Q: A phenylalanine on one of the target's helices lies among side chains from both binder helices and the binder's short sheet. The target is a blue (type 1) copper domain-containing protein from an Actinomycetes bacterium, possibly just one domain of it, and the binder is a 63-residue minibinder.

Target: MRMPVRGLTGARLARTGAAAAILLAGVVFWATGGSAADKSIRTMGTEDVHINSKIFSDLRFSPGDNTVKSGETITLVHGDQTEEPHTLTIVNANERPSDVESVFACGEPGTICDEVFNTVGPQIVDETKSQFINVSGGAGLDGRLDTIWLPAGTSLTVPVTAPAGTTLAFMCAIHPWMQGTIRVG

Starting binder: DLKKYFRKWLKKILDAADDEEEIPDSNGISSINPENGSFEFPFSPENKKIIKLLKIYYERLKK

The two are predicted to dock like this:
Amino acid sequence: MRMPVRGLTGARLARTGAAAAILLAGVVFWATGGSAADKSIRTMGTEDVHINSKIFSDLRFSPGDNTVKSGETITLVHGDQTEEPHTLTIVNANERPSDVESVFACGEPGTICDEVFNTVGPQIVDETKSQFINVSGGAGLDGRLDTIWLPAGTSLTVPVTAPAGTTLAFMCAIHPWMQGTIRVG
Amino acid sequence: DLKKYFRKWLKKILDAADDEEEIPDSNGISSINPENGSFEFPFSPENKKIIKLLKIYYERLKK
Repeated sequence: MRMPVRGLTGARLARTGAAAAILLAGVVFWATGGSAADKSIRTMGTEDVHINSKIFSDLRFSPGDNTVKSGETITLVHGDQTEEPHTLTIVNANERPSDVESVFACGEPGTICDEVFNTVGPQIVDETKSQFINVSGGAGLDGRLDTIWLPAGTSLTVPVTAPAGTTLAFMCAIHPWMQGTIRVG
Repeated sequence: DLKKYFRKWLKKILDAADDEEEIPDSNGISSINPENGSFEFPFSPENKKIIKLLKIYYERLKK
């Protein structure tokens, strides 16, 4: 008389199909209306190498200071004039190099760039394609070492999922003077 | 391998500074400005110690 394994009974299938799935679909429709705002950050600038004279670069993130609401997306675009790849890596603000000597040293043991190379570098699947590397394990760009890998000619759209009130500091691990912030509202 | 891109960037600087016996007219100051995204490093007599350090950093990145 109890035939649960006979879930093959049409009643079980009919009950499942009729009641549970259909009525919740209406709620999902307006919830999937999408993000109202999409923010864009571009890499910009160039690098000038003057043999026996100097190196100069104005490579940067533009805008450097950004504001988004929690759950909104950003689109990172490789828009600069170089073929250099970049990262946008979430870091603590005090970890970022503040002078030329610390930029040059940024790959030394114990530095932030060394940590990014060892943690993020192995997770890049295809160096010719942009990729979000979710180190913190959250829903998107929301924690330290979360990284967007950005080769030349690419772009990537990533949700910013840190709670409202968070300020996310970031840098490029290859060009460590390239820095910025995302204020999450 | 992400480290190789930073190492290549250091190599670019080392190669540009390789003929330092012909010191140019540059006697400027090294600077960065993260807010405006500028980085400047003149190959001047004042910066020779830093250029020597770059070689050490570059060699350590050669895993």

What kind of evidence is there?

A: Every structure and binding effect here is computed, and none is measured. That phenylalanine is the target's Phe104.

Q: What does the first round, D1S/E40Y, do?

A: Predicted binding is stronger, and both substitutions enter the running best. At the binder's tip, Ser1 keeps Asp1's backbone hydrogen bond to target Glu127. On the second strand, Tyr40 gives up Glu40's salt bridge to target Lys54 but still lies against Lys54 and Phe56. A ring may suit that surface, or removing a negative charge near Glu127 may help; neither substitution is tested alone.

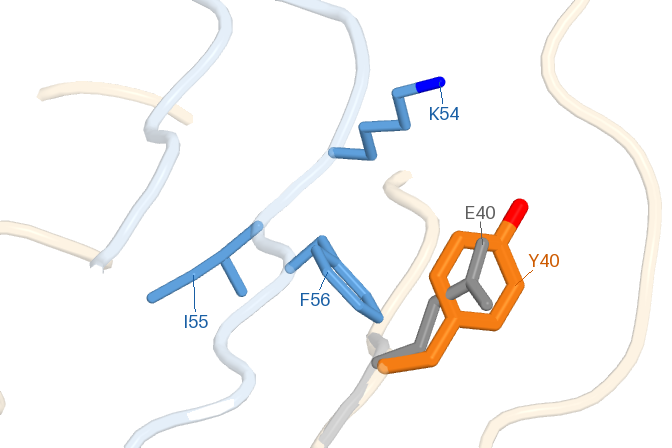
E40Y beside target Lys54, Ile55 and Phe56, with the old side chain gray, the new one orange and target residues blue. Here and below, any dashes link polar atoms that lie close in one sampled model; the text counts only contacts that most of the models share.

Q: What about L2I/W9F, in the first helix?

A: Predicted binding is about the same, so the running best stays. Ile2 fills much the same hydrophobic pocket as Leu2, trading target Val116 for Val120 and Ile124. Phe9 retains target Phe104 and Trp177 but loses Trp9's contacts with Val103 and His175 and its hydrogen bond to Glu47.

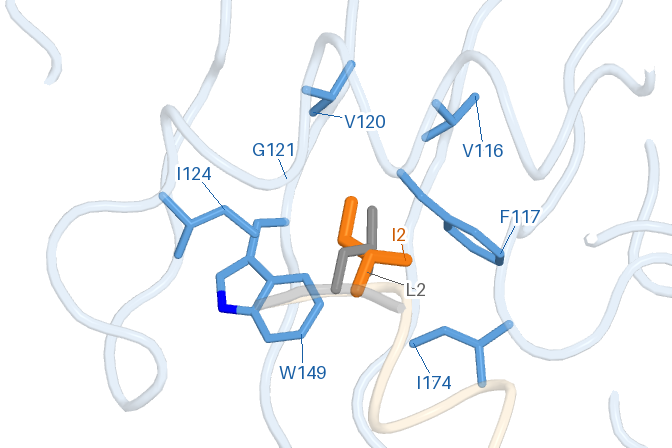
L2I among target Val116, Phe117, Val120, Ile124, Trp149 and Ile174.

Q: And A17I/F39H?

A: Predicted binding is far weaker, and the pair is dropped. On the second strand, Phe39 nestles among target Ile55, Val100, Val103, Phe104 and Trp177. His39 keeps only Trp177 and the backbone hydrogen bond to Ser57. In the loop, Ile17 grazes target Asn52 and Ile55, where alanine had no steady contact. A polar ring in a greasy pocket is the likelier cause, though Ile17 may contribute.

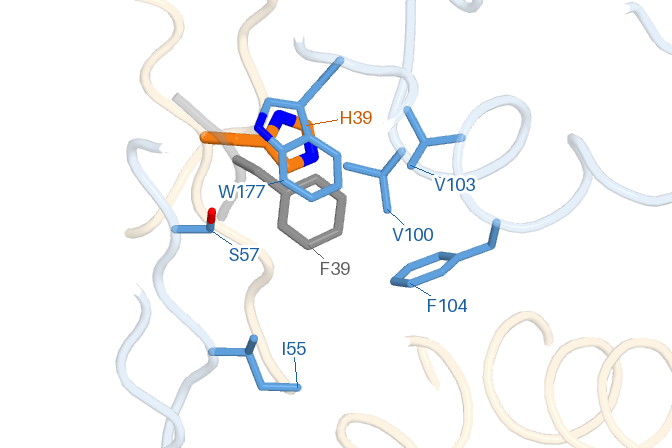
F39H with target Ile55, Ser57, Val100, Val103, Phe104 and Trp177.

Q: How does F6Y/R60K fare, with a substitution in each helix?

A: It leaves predicted binding essentially unchanged and is not kept. Tyr6 preserves Phe6's contacts with target Phe117, Ile174 and Pro176, adding hydrogen bonds to the backbone of Val103, Phe104 and Cys106. Lys60 maintains the salt bridge to target Glu108. The new bonds may only repay the cost of taking a hydroxyl out of water.

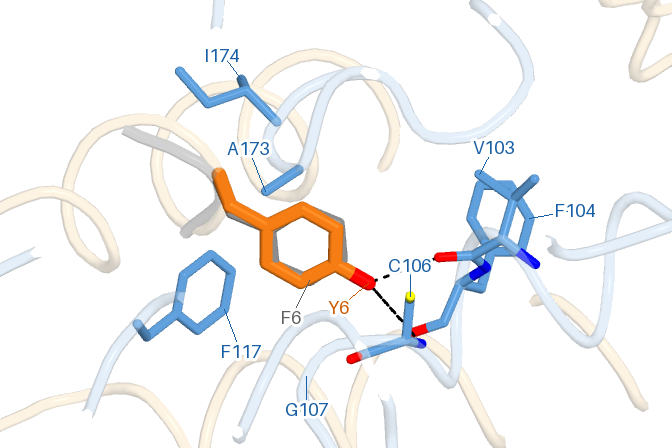
F6Y near target Val103, Phe104, Cys106, Phe117 and Ile174.

Q: What happens with D19Y/F43M, both in loops?

A: There is no clear change in predicted binding, so neither is adopted. Tyr19 still touches target Asn52, without Asp19's hydrogen bond. Met43 follows Phe43 along target Asn52, Ser53 and Lys54, reaches Ile55 too, and keeps the backbone bond to Ser53. A ring seems unnecessary at 43.

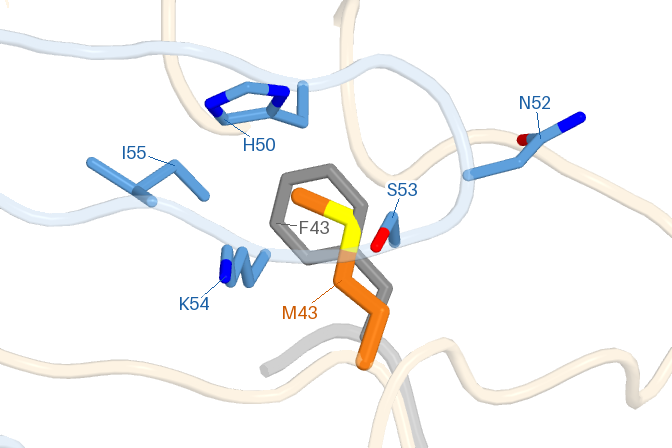
F43M along target Asn52, Ser53, Lys54 and Ile55.

Q: What does Y40P do to the second strand?

A: Predicted binding weakens, and Tyr40 stays. Pro40 touches target Phe56 but no longer Lys54, which both glutamate and tyrosine reach. Proline also lacks a backbone NH and suits strands poorly, so it may strain the stretch where binder Phe39 and Phe41 pair with the target's backbone.

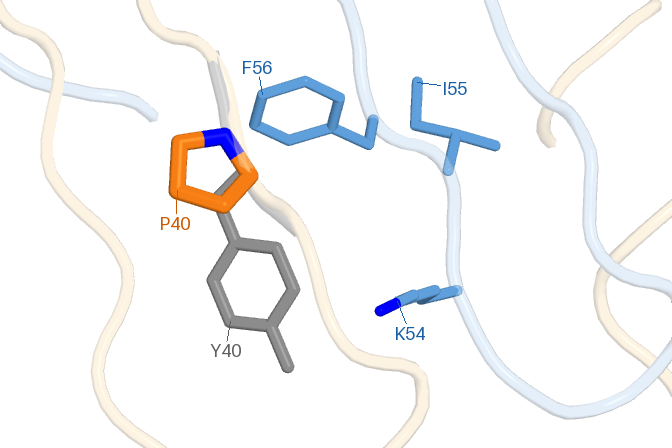
Y40P beside target Lys54, Ile55 and Phe56.

Q: And I13V, in the first helix?

A: Predicted binding holds about level, and the running best keeps isoleucine. Valine is a carbon shorter but still meets target Ile55 and Phe104, so a smaller branched side chain appears to suffice.

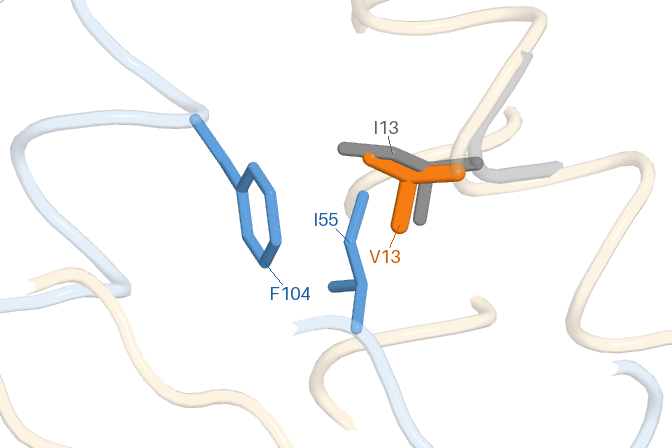
I13V against target Ile55 and Phe104.

Q: What about W9F by itself?

A: The prediction shows similar binding, and Trp9 remains. Phe9 again loses target Val103, His175 and the hydrogen bond to Glu47, while staying against Phe104 and Trp177. That suggests the indole's hydrogen bond adds little overall.

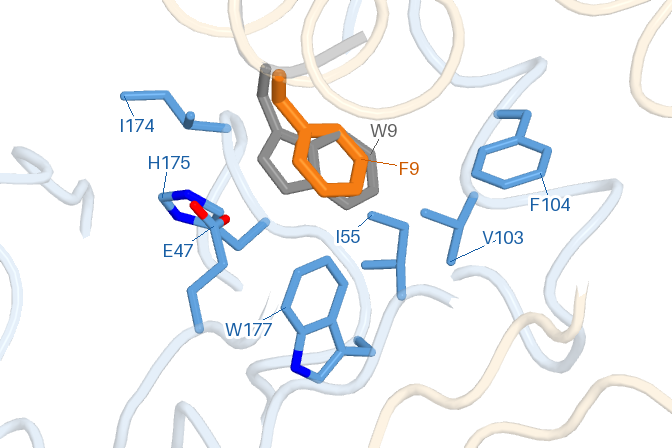
W9F among target Glu47, Val103, Phe104, His175 and Trp177.

Q: How does I13L/D19P compare?

A: Weaker binding is predicted, so it is set aside. Leu13 touches target Ile55 and Phe104 just as isoleucine does, while Pro19 loses Asp19's hold on target Asn52. Tyr19 also lacked that hydrogen bond without evident harm, so proline's rigidity or leucine's different shape may matter more. This round cannot separate them.

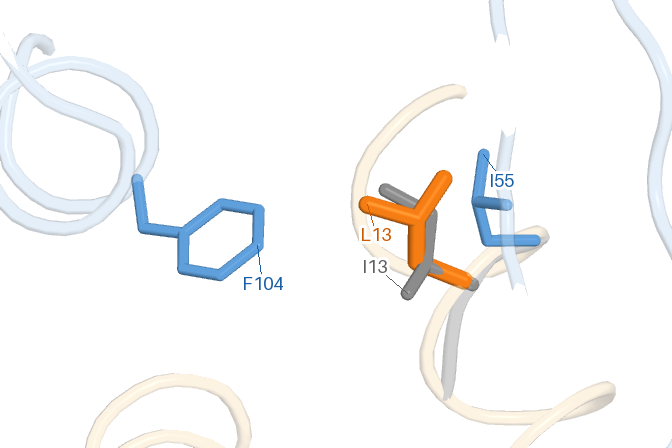
I13L against target Ile55 and Phe104.

Q: What comes of I23W, in the loop after the first helix?

A: This makes predicted binding stronger, and Trp23 joins the running best. Ile23 only brushes target Asn52, whereas tryptophan rests against it and forms a hydrogen bond. The binder's loop also adjusts: Asp18 gains backbone and side-chain bonds to Asn52, and Asp19 swaps its side-chain contact for a backbone bond. A broad ring with a donor NH plausibly suits the asparagine and settles the loop around it.

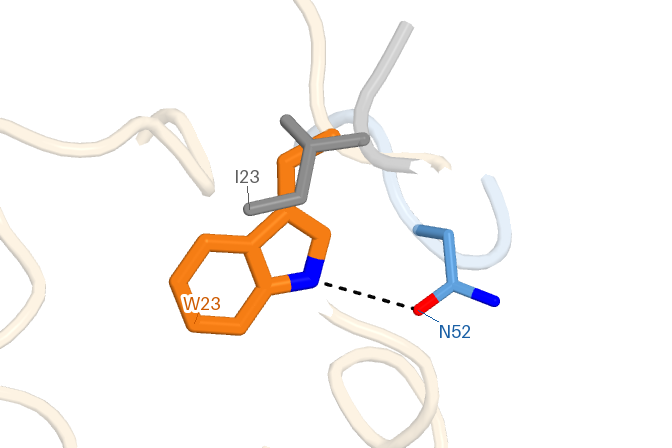
I23W beside target Asn52.

Q: And A17P, in the same loop?

A: Predicted binding becomes weaker, so alanine is retained. Ala17 merely skims target Asn52, and Pro17 skims His50 and Ile51 instead. The larger change is next door, where binder Ala16 and Asp18 lose their hydrogen bonds to Asn52. Proline probably bends the backbone away from the shape those bonds need.

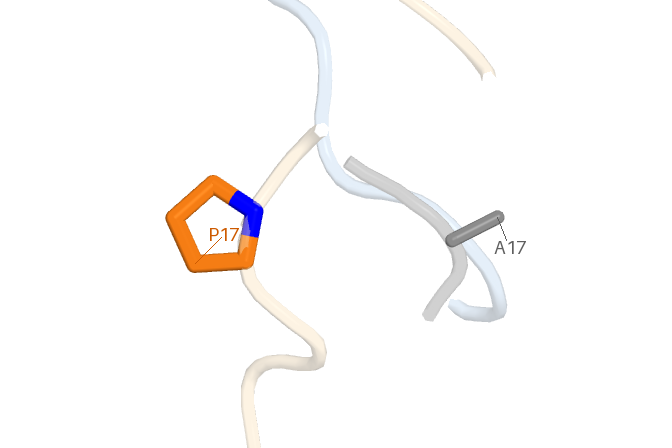
A17P, with the old binder laid onto the new pose and no target residue close enough to draw.

Q: What does Y5S/W9F do in the first helix?

A: Predicted binding hardly moves, and the pair is not carried forward. Ser5 keeps only target Ile174, losing Tyr5's contacts with Pro85 and Trp149 and its hydrogen bond to Glu127. Binder Lys4 also loses its salt bridge to Glu127. Phe9 lacks the bond to target Glu47 but this time keeps Trp9's other neighbors. The contacts do not explain why these losses cost so little.

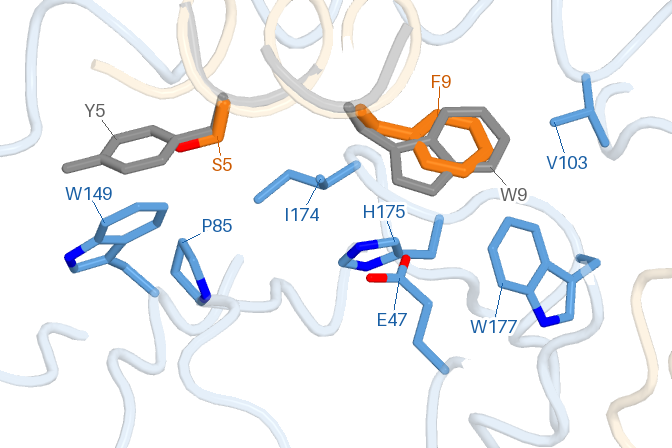
Y5S/W9F with target Glu47, Pro85, Trp149, Ile174, His175 and Trp177.

Q: How about L10F/R60F, one in each helix?

A: The pair gives weaker predicted binding and is discarded. Phe10 meets target Phe104 as Leu10 does, while Phe60 trades the salt bridge to target Glu108 for a glancing contact. Lys60 kept that bridge with no evident penalty, which points to the lost charge, but crowding by Phe10 is also possible.

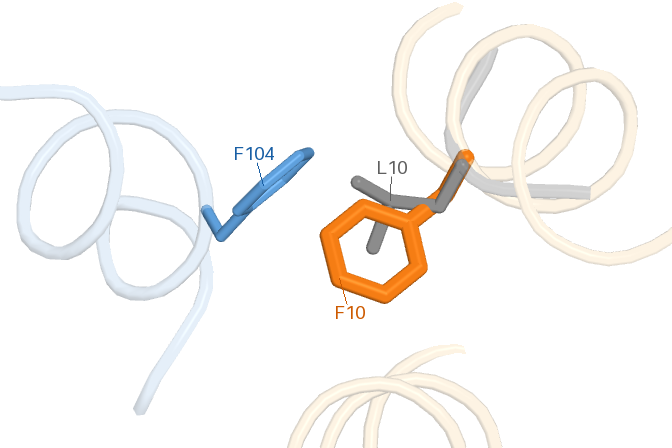
L10F beside target Phe104.

Q: And Y57D, in the second helix?

A: Binding is predicted to be weaker, so Tyr57 stays. Its ring lies over target Phe104, Ala105 and Glu108. Aspartate gives up that cover and puts a negative charge near Glu108, so lost packing and repulsion probably both contribute.

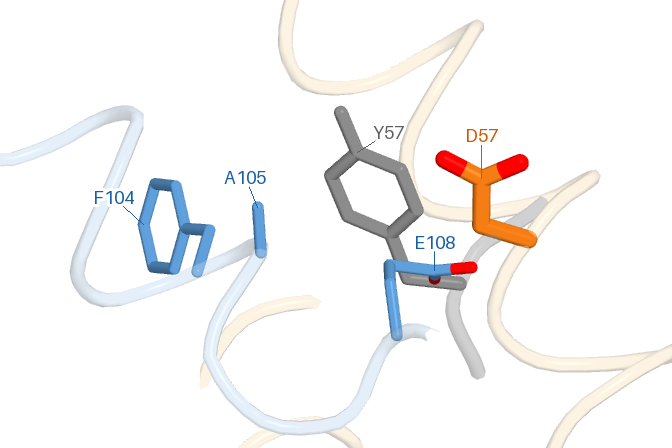
Y57D near target Phe104, Ala105 and Glu108.

Q: What follows from W9F/D18A?

A: Predicted binding is much as before, and so the running best is unchanged. Phe9 again rests on target Phe104 and Trp177 without bonding to Glu47. In the loop, Ala18 keeps the backbone bond to target Asn52, but the side-chain bond goes, as does binder Trp23's. Tryptophan's benefit may therefore owe more to packing and loop shape than to its own hydrogen bond.

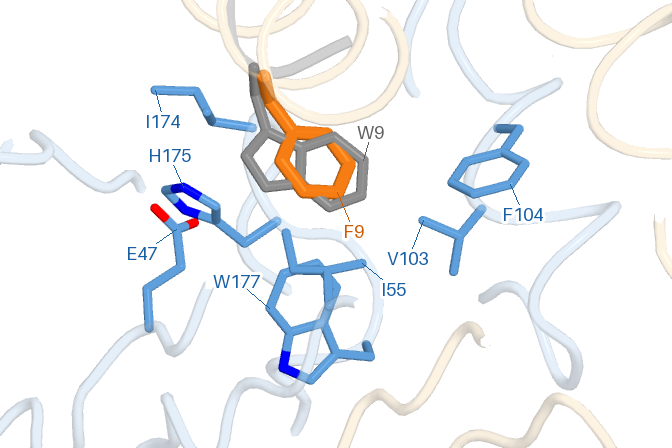
W9F with target Glu47, Val103, Phe104, His175 and Trp177.

Q: What about E22D/F43L, both in loops?

A: No real difference in binding is predicted, and neither is kept. Asp22 touches target Asn52 as Glu22 does. Leu43 loses target Lys54 but retains Asn52, Ile55 and the backbone bond to Ser53. Like methionine, it appears an adequate stand-in for the ring.

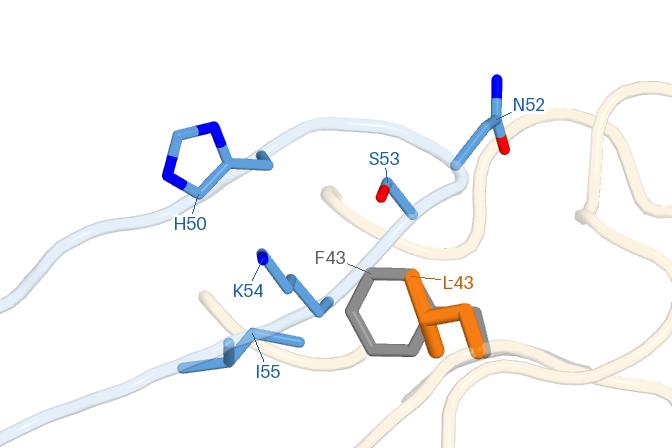
F43L along target Asn52, Ser53, Lys54 and Ile55.

Q: Which design is best overall?

A: The one carrying D1S/I23W/E40Y. Its predicted binding is stronger than the starting binder's, and its interface is modelled with confidence.

Final binder: SLKKYFRKWLKKILDAADDEEEWPDSNGISSINPENGSFYFPFSPENKKIIKLLKIYYERLKK

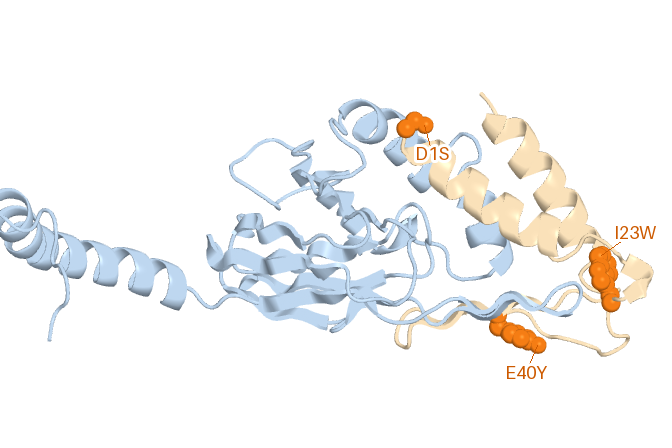
The final complex, with the target pale blue, the binder pale orange and side chains that differ from the start as orange spheres.

Q: What does this target want from a binder?

A: The predictions favor hydrophobic cover around target Phe104, supplied by binder positions 9, 10, 13, 39, 41, 50, 54 and 57. Phenylalanine at 39 and tyrosine at 57 look especially worth keeping, while 9 accepts tryptophan or phenylalanine and 13 isoleucine or valine. Near target Phe117 and Ile174, an aliphatic side chain at 2 and an aromatic one at 6 fit.

They also favor backbone pairing of binder 39, 41 and 43 with target Ser57, Ile55 and Ser53. Tyrosine at 40, introduced together with Ser1, lies over the target's strand, and 43 tolerates phenylalanine, methionine or leucine. Target Asn52 is best served by tryptophan at 23 and a loop whose backbone can bond to it, and Glu108 by arginine or lysine at 60.

The predictions argue against proline at 17 or 40 and aspartate at 57. Histidine at 39, proline at 19 and phenylalanine at 60 are also suspect, though each appears only alongside another substitution.